Scientist: The target is a DUF190 domain-containing protein from the Terrabacteria group, possibly just one domain of it: MSDGLRLTAFVSDSDLWHHKPVYHEIVRRAQKAGLAGASAFRGIEGYGATGRIHTTRILSLADELPTIVIIVDTRAKIEAFLPQLDELIPGGLATLEPVEILHFSAARQRRAM

The starting binder is a nanobody, numbered sequentially along its chain: DVQLVESGGGLVQPGGSLRLSCAASGFTFSSANMSWFRQAPGKEREFIGAISKSGDKTYYADSEKGRFTISRDNSKNTLYLQMNSLRPEDTAVYYCAALSVDDSDDSPGGLYWGQGTLVTVSS

Co-folded model of the target and the binder:
Amino acid sequence: MSDGLRLTAFVSDSDLWHHKPVYHEIVRRAQKAGLAGASAFRGIEGYGATGRIHTTRILSLADELPTIVIIVDTRAKIEAFLPQLDELIPGGLATLEPVEILHFSAARQRRAM
Amino acid sequence: DVQLVESGGGLVQPGGSLRLSCAASGFTFSSANMSWFRQAPGKEREFIGAISKSGDKTYYADSEKGRFTISRDNSKNTLYLQMNSLRPEDTAVYYCAALSVDDSDDSPGGLYWGQGTLVTVSS
């Protein structure tokens, strides 16, 4: 039985919330909420709702690069976190995917804890 | 200690309405996202919706189809769920939950649950 969700938020590296990068704020709020982890990945090329391509290959288009933030946790924690994204990326895009979460345990000493 | 206490549950006829309350204490209510969940007998706990810390933004599961409304009053540390057009399949224990975010005090992060309030929809 899978009880996890993979949340993927799509932002621009230049998106700001109160003068801070939105991707950073998503990660920080996930950390404060006790989510298992959050990772931001900067794209080297892409386009979004405006349809304009941004790319590191051309200096004049190397702004507003696509960035994704991925969070994996239990369904309940991800669902309770969604209003944070609505605040941080109003009108933005995020996807939810059911996943099976595997925790790789250390040797028997971790199990004896 | 975080404490969430739901109230307002009871027996209601199909088509009726009910308003649930969740009294919160032990944390800064205005800095937490609040959520409602429910659990019908023999089923897993199901997300209903959530509301941002300021109350400006709400988020609902698709299954609600606009019958439920979440609101909060930060001056009273209280979360509300207004349920309209109730159906027998809405029979469940309803839980409020708090997700603590953006708190500069080192409160432990995580999802905290109330004890639940029973709603029964039956003729």

Colleague: Every structure and every effect on binding here comes from computation, not from measurement.

Scientist: The first mutant has I to L at position 51, in the binder's CDR2. What happens?

Colleague: I51 has no stable contact with the target. Predicted affinity is essentially unchanged, so the parent sequence stays as it is. Leucine makes no stable contact either, which probably explains the tolerance. Binder Y59 picks up contacts with target P83 and D86, including a hydrogen bond to the latter, without evident benefit.

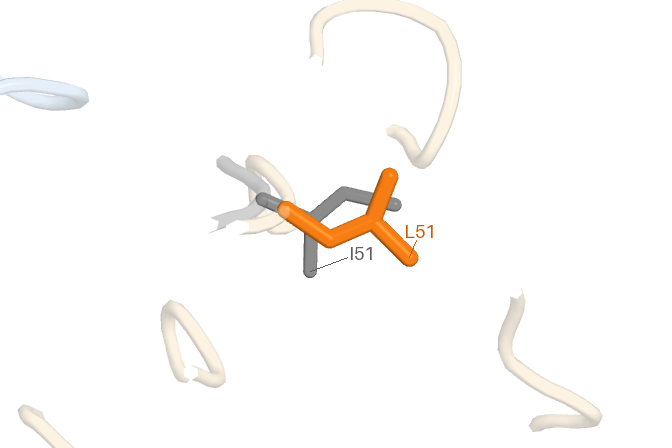
I to L at binder position 51, with the old side chain gray and the new one orange; target residues, blue in close-ups, are too distant to appear here. Throughout, dashed lines are the polar contacts of just the one model drawn; some don't hold up in repeat predictions, and the text doesn't count them.

Scientist: What about G to N at position 110, in CDR3?

Colleague: The backbone of G110 hydrogen-bonds to the backbone of target A33. With asparagine, predicted affinity is lower. The mutant cannot be placed reliably on the target, so its contacts are unknown. Such a close approach between backbones may depend on glycine's small size or flexibility.

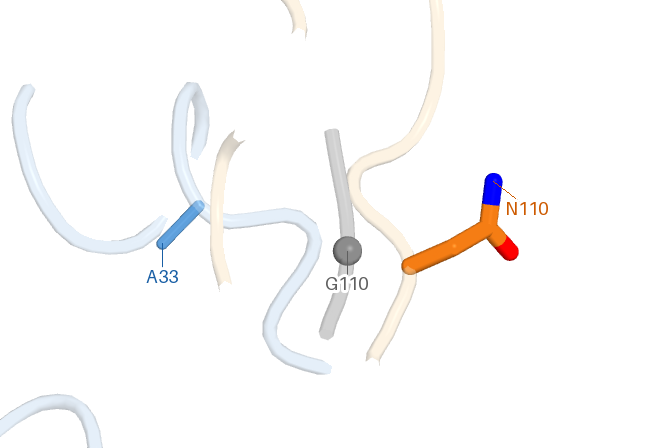
G to N at binder position 110, beside target A33.

Scientist: And L to K at position 99, in the same loop?

Colleague: L99 rests against target A33, A80 and F81, a nonpolar patch on the helices. Predicted affinity decreases sharply, and no dependable binding arrangement emerges. The likely cost is putting a charged group among side chains that cannot compensate for the water it loses.

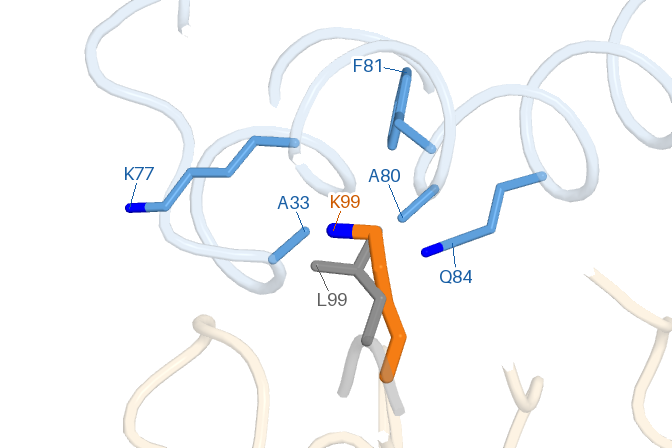
L to K at binder position 99, with target A33, K77, A80, F81 and Q84.

Scientist: How does K to R at position 53 fare?

Colleague: K53, in CDR2, lies near another positive charge, target R29. Predicted affinity stays about level, and lysine is retained. Arginine adds a salt bridge to target E87 but remains close to R29, so repulsion may offset the attraction.

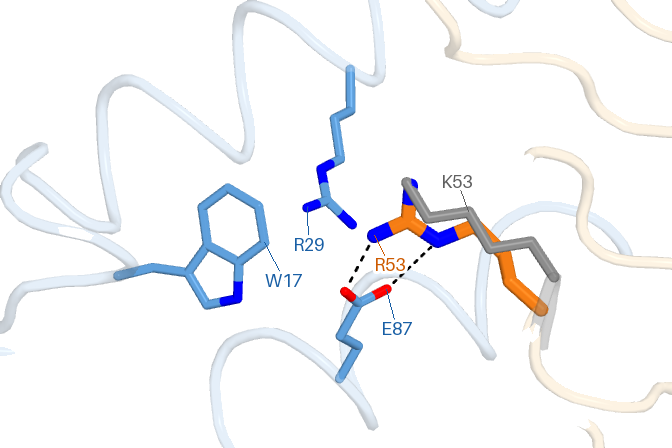
K to R at binder position 53, with target W17, R29 and E87.

Scientist: Next door, what does S to L at position 52 do?

Colleague: S52 has no consistent target contact in this parent sequence. There is no real change in predicted affinity, so serine stays. Leucine reaches target P83, but that extra nonpolar contact apparently adds little.

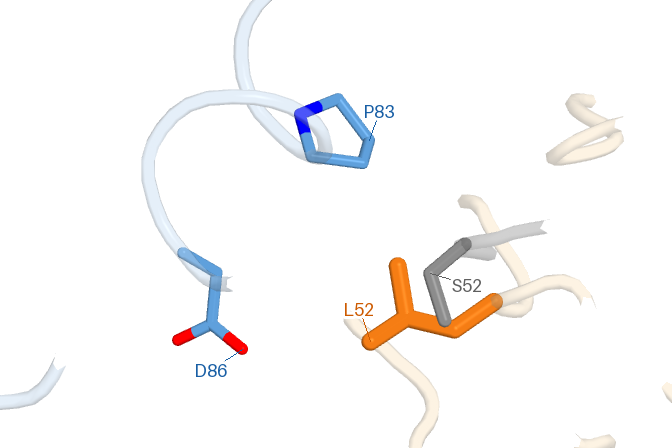
S to L at binder position 52, near target P83 and D86.

Scientist: What comes of S to G at position 35, in CDR1?

Colleague: S35 only grazes target A80. Predicted affinity decreases, and the mutant's placement is too uncertain to read contacts from. Serine may help support the binder's local structure, which a flexible glycine could loosen.

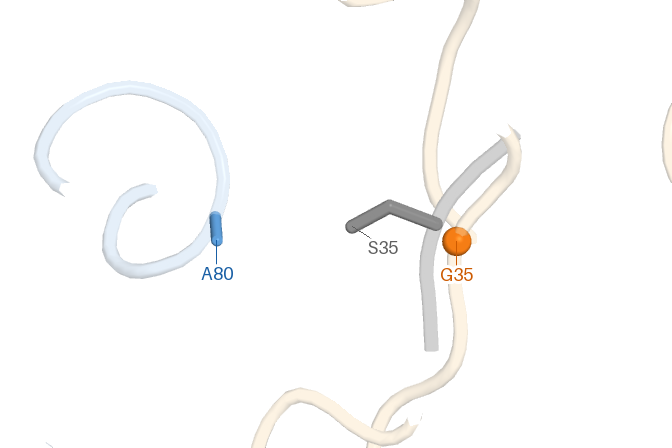
S to G at binder position 35, beside target A80.

Scientist: Also in CDR1, what about N to D at position 33?

Colleague: Binder N33 lies against target P83 and hydrogen-bonds to target Q84. Predicted affinity is higher, and this mutant becomes the parent sequence. Aspartate keeps the hydrogen bond and shifts its packing from P83 to Q84, while binder V101 loses contact with Q84. The two side chains are similar in shape, so a subtle change in fit may be responsible, but the contacts do not settle it.

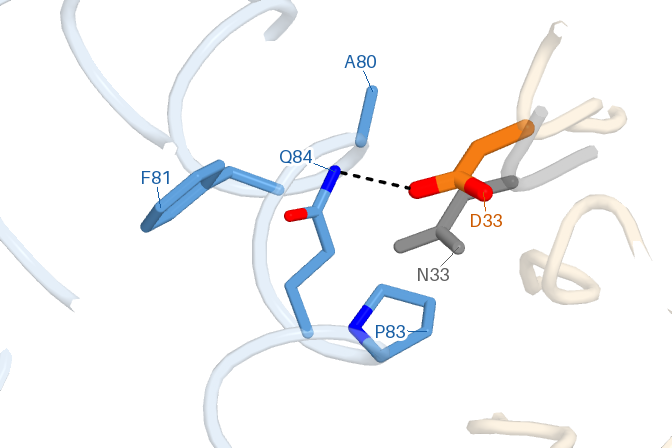
N to D at binder position 33, with target A80, F81, P83 and Q84.

Scientist: On that background, what does S to N at position 52 give?

Colleague: S52 now brushes target P83. Predicted affinity is about the same, and the substitution is not kept. Asparagine makes the same marginal contact, consistent with one small polar residue standing in for another.

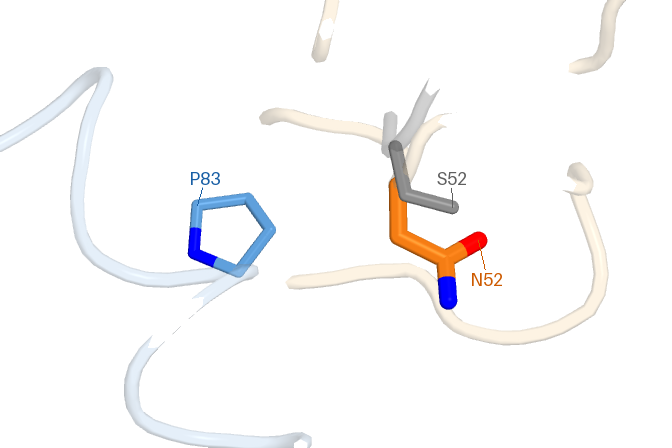
S to N at binder position 52, beside target P83.

Scientist: And S to I at position 100, in CDR3?

Colleague: S100 makes only faint contact with target K32 and A33. Predicted affinity increases, so I100 joins D33 in the parent sequence. Isoleucine touches those residues just as faintly, but contacts appear elsewhere: binder D33 with target P83, binder V101 with target Q84, and binder L111 with target A80. The branched side chain may act indirectly, favoring a loop shape that seats the binder better.

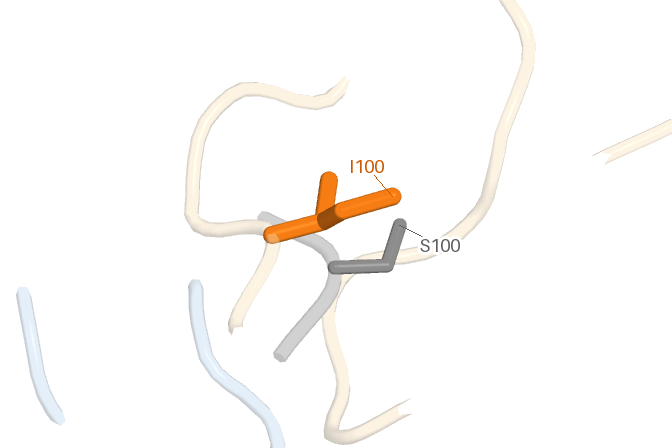
S to I at binder position 100, with no target residue near enough to be drawn.

Scientist: What happens with L to W at position 99?

Colleague: L99 still sits on target A33, A80 and F81. Predicted affinity is much lower, and the complex has no reliable arrangement. Tryptophan is hydrophobic but probably too bulky. Together with the lysine result, this suggests that the patch selects for both size and nonpolar character.

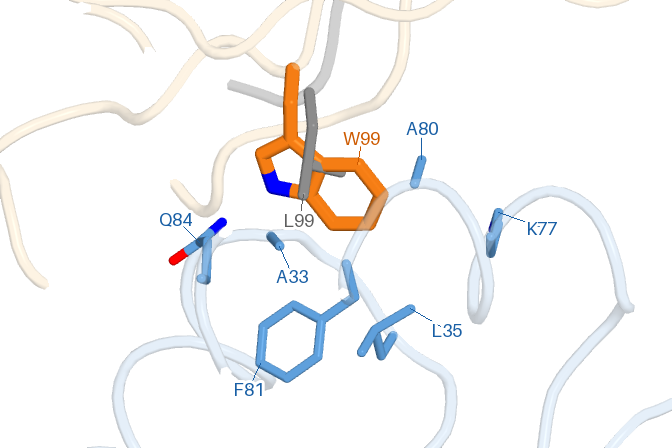
L to W at binder position 99, with target A33, L35, K77, A80, F81 and Q84.

Scientist: How about A to L at position 50, in CDR2?

Colleague: The methyl group of A50 meets target P83. This mutant shows a large decrease in predicted affinity. Leucine contacts target A80 as well as P83, while binder V101 loses target Q84. A larger side chain here may wedge the surfaces out of their preferred fit, even as it touches more of the target itself.

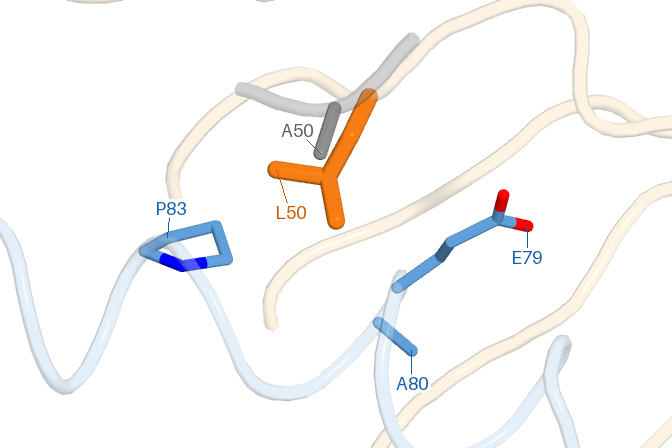
A to L at binder position 50, with target E79, A80 and P83.

Scientist: What does L to I at position 111 do?

Colleague: L111, in CDR3, spans target A76, K77 and A80 along one helix. Predicted affinity is lower with isoleucine, which keeps only the K77 contact. The two residues are the same size, but isoleucine branches nearer the backbone and seems unable to cover the same surface.

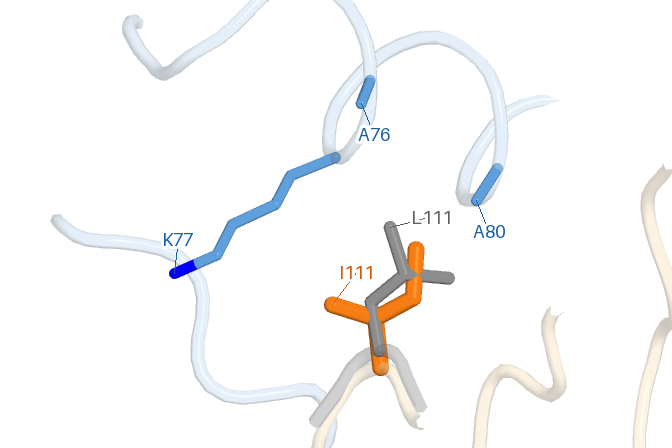
L to I at binder position 111, with target A76, K77 and A80.

Scientist: Back in CDR1, what about S to D at position 35?

Colleague: S35 is just within reach of target A80. Predicted affinity decreases steeply, and no trustworthy placement shows what aspartate touches. Its charge could be partly buried or repelled by nearby target E79. Since glycine also loses ground, a small, neutral polar side chain seems to suit this position.

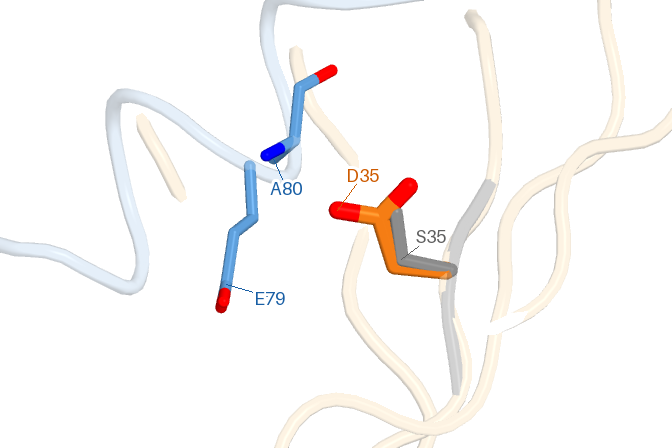
S to D at binder position 35, overlaid on the parent sequence's pose, with target E79 and A80.

Scientist: And G to R at position 109, in CDR3?

Colleague: G109 skims target K32, A33 and G34, where a helix gives way to a loop. The result is lower predicted affinity. Arginine hydrogen-bonds to the backbone of target Q31 and lies against G34, but binder V101 loses target Q84 and binder L111 loses target A80. Making room for it may shift CDR3 at the expense of existing packing.

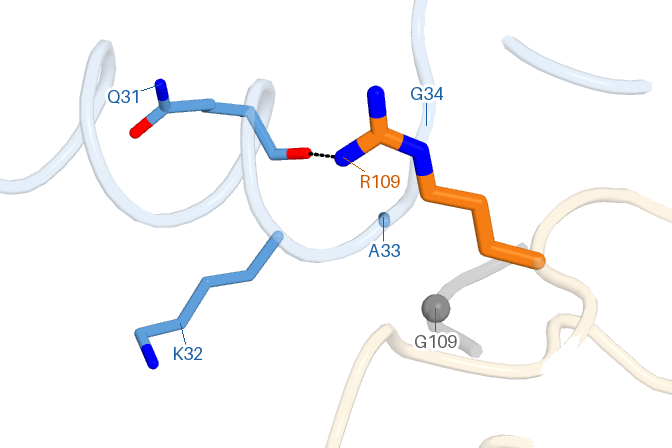
G to R at binder position 109, with target Q31, K32, A33 and G34.

Scientist: What follows from D to A at position 33?

Colleague: Binder D33 contacts target P83 and hydrogen-bonds to target Q84. Predicted affinity hardly moves, and aspartate stays in the parent sequence. Alanine keeps the P83 contact without the hydrogen bond, and CDR3 rearranges its contacts. Binder L99 trades target A80 for Q84, and binder L111 loses target A76. The backbone bond of binder G110 moves from target A33 to K32, and binder V101 gains a backbone hydrogen bond to target R28. These changes may balance out, so neither aspartate's charge nor its hydrogen bond looks essential.

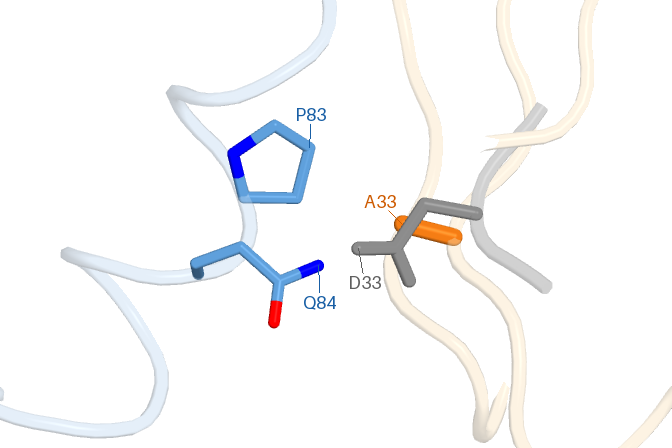
D to A at binder position 33, with target P83 and Q84.

Scientist: How does V to P at position 101 turn out?

Colleague: V101, in CDR3, leans on target Q84. Predicted affinity is similar, so valine remains. Proline contacts target K32 instead, and binder D102 forms a backbone hydrogen bond with that same residue. Binder D33 shifts its packing from target P83 to Q84, binder K57 loses its salt bridge to target D86, and binder L111 loses target A80. Gains and losses plausibly cancel.

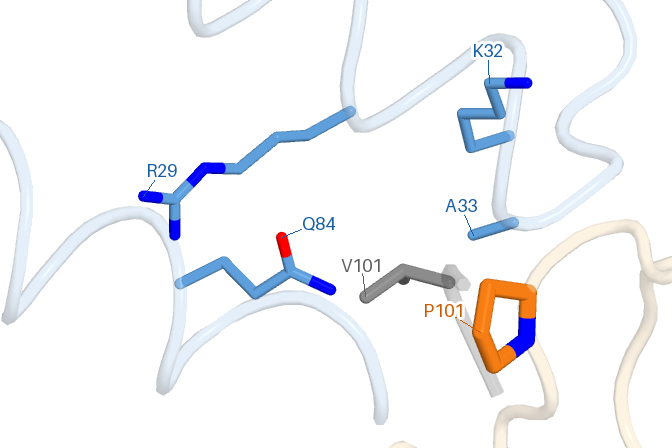
V to P at binder position 101, with target R29, K32, A33 and Q84.

Scientist: What about G to A at position 110?

Colleague: In the parent sequence, G110 still has its backbone hydrogen bond with target A33. Predicted affinity decreases. The new alanine loses that bond and scarcely reaches A33, and binder V101 loses target Q84, although binder D102 gains a backbone bond with target K32. With asparagine also unfavorable, even a methyl group may be enough to disturb this close approach.

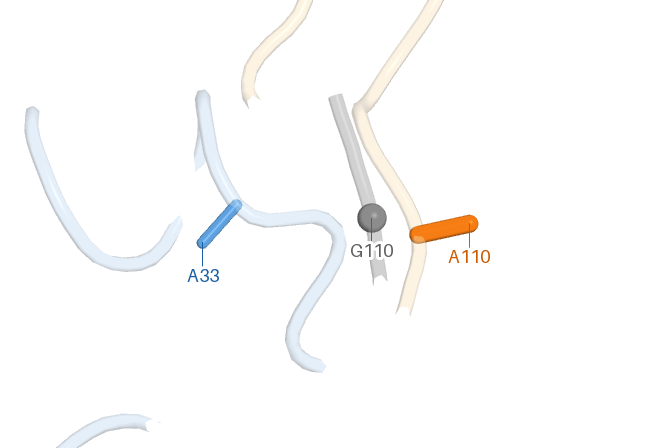
G to A at binder position 110, beside target A33.

Scientist: What does S to N at position 52 do now that the parent sequence carries I100?

Colleague: S52 again only brushes target P83. This time predicted affinity increases, and N52 is carried forward. Asparagine's contact with P83 is just as marginal, so the contacts do not explain the gain. The same substitution is neutral without I100, which could reflect dependence on the background or variability in the predictions.

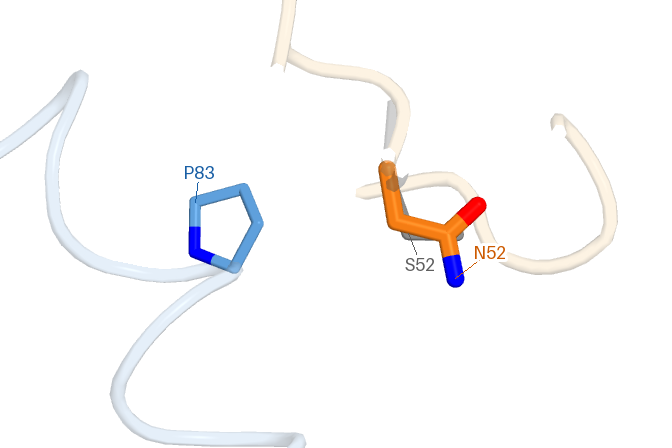
S to N at binder position 52, shown with target P83.

Scientist: And Y to L at position 59, in CDR2?

Colleague: Y59 lies against target P83 and D86 and hydrogen-bonds to D86. Predicted affinity is roughly unchanged, and tyrosine is retained. Leucine gives up D86 and contacts target L82 and P83, so nonpolar packing may replace what the hydrogen bond provides.

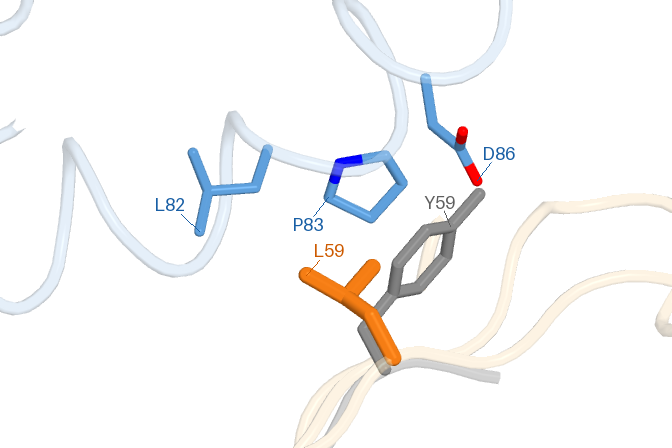
Y to L at binder position 59, with target L82, P83 and D86.

Scientist: Which design comes out best overall?

Colleague: The one combining N to D at position 33, S to N at position 52 and S to I at position 100. Its predicted affinity is much higher than the starting binder's, with moderate confidence in the modelled interface. Its sequence is: DVQLVESGGGLVQPGGSLRLSCAASGFTFSSADMSWFRQAPGKEREFIGAINKSGDKTYYADSEKGRFTISRDNSKNTLYLQMNSLRPEDTAVYYCAALIVDDSDDSPGGLYWGQGTLVTVSS

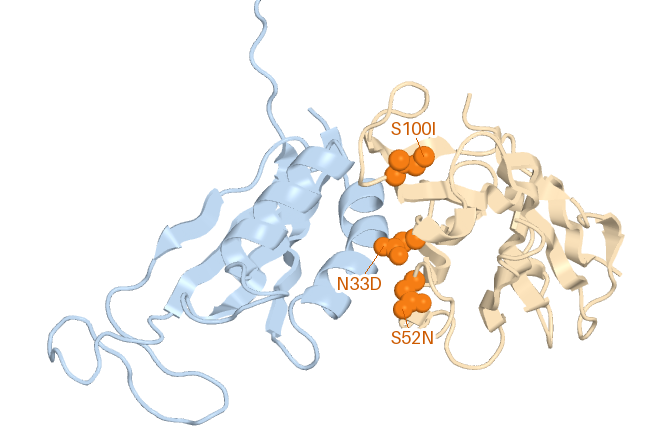
The final complex, with the target pale blue, the binder pale orange and the side chains that differ from the start as orange spheres.

Scientist: So what does this target want from a binder?

Colleague: The predictions favor closely fitted nonpolar contacts on its helices. Leucine suits binder position 99, against target A33, A80 and F81, and position 111, across target A76, K77 and A80. Small residues are favored where the surfaces come close: alanine at binder position 50 against target P83, serine at 35, and glycine at 109 and 110, the last bonding to the backbone of target A33. In the binder's framework, F37 and W113 meet target A76 and F47 meets target E79, though no mutant tests them.

There is more freedom around target P83, Q84 and D86. Binder position 33 accepts aspartate or alanine, 59 accepts tyrosine or leucine, and 101 accepts valine or proline. Binder I100 is favored, as is N52 alongside it, although neither has much direct contact.

The predictions argue most strongly against lysine or tryptophan at binder position 99, a bulkier residue such as leucine at 50, and a negative charge at 35. They also disfavor isoleucine at 111, glycine at 35 and replacing either CDR3 glycine, even when a new contact appears in return.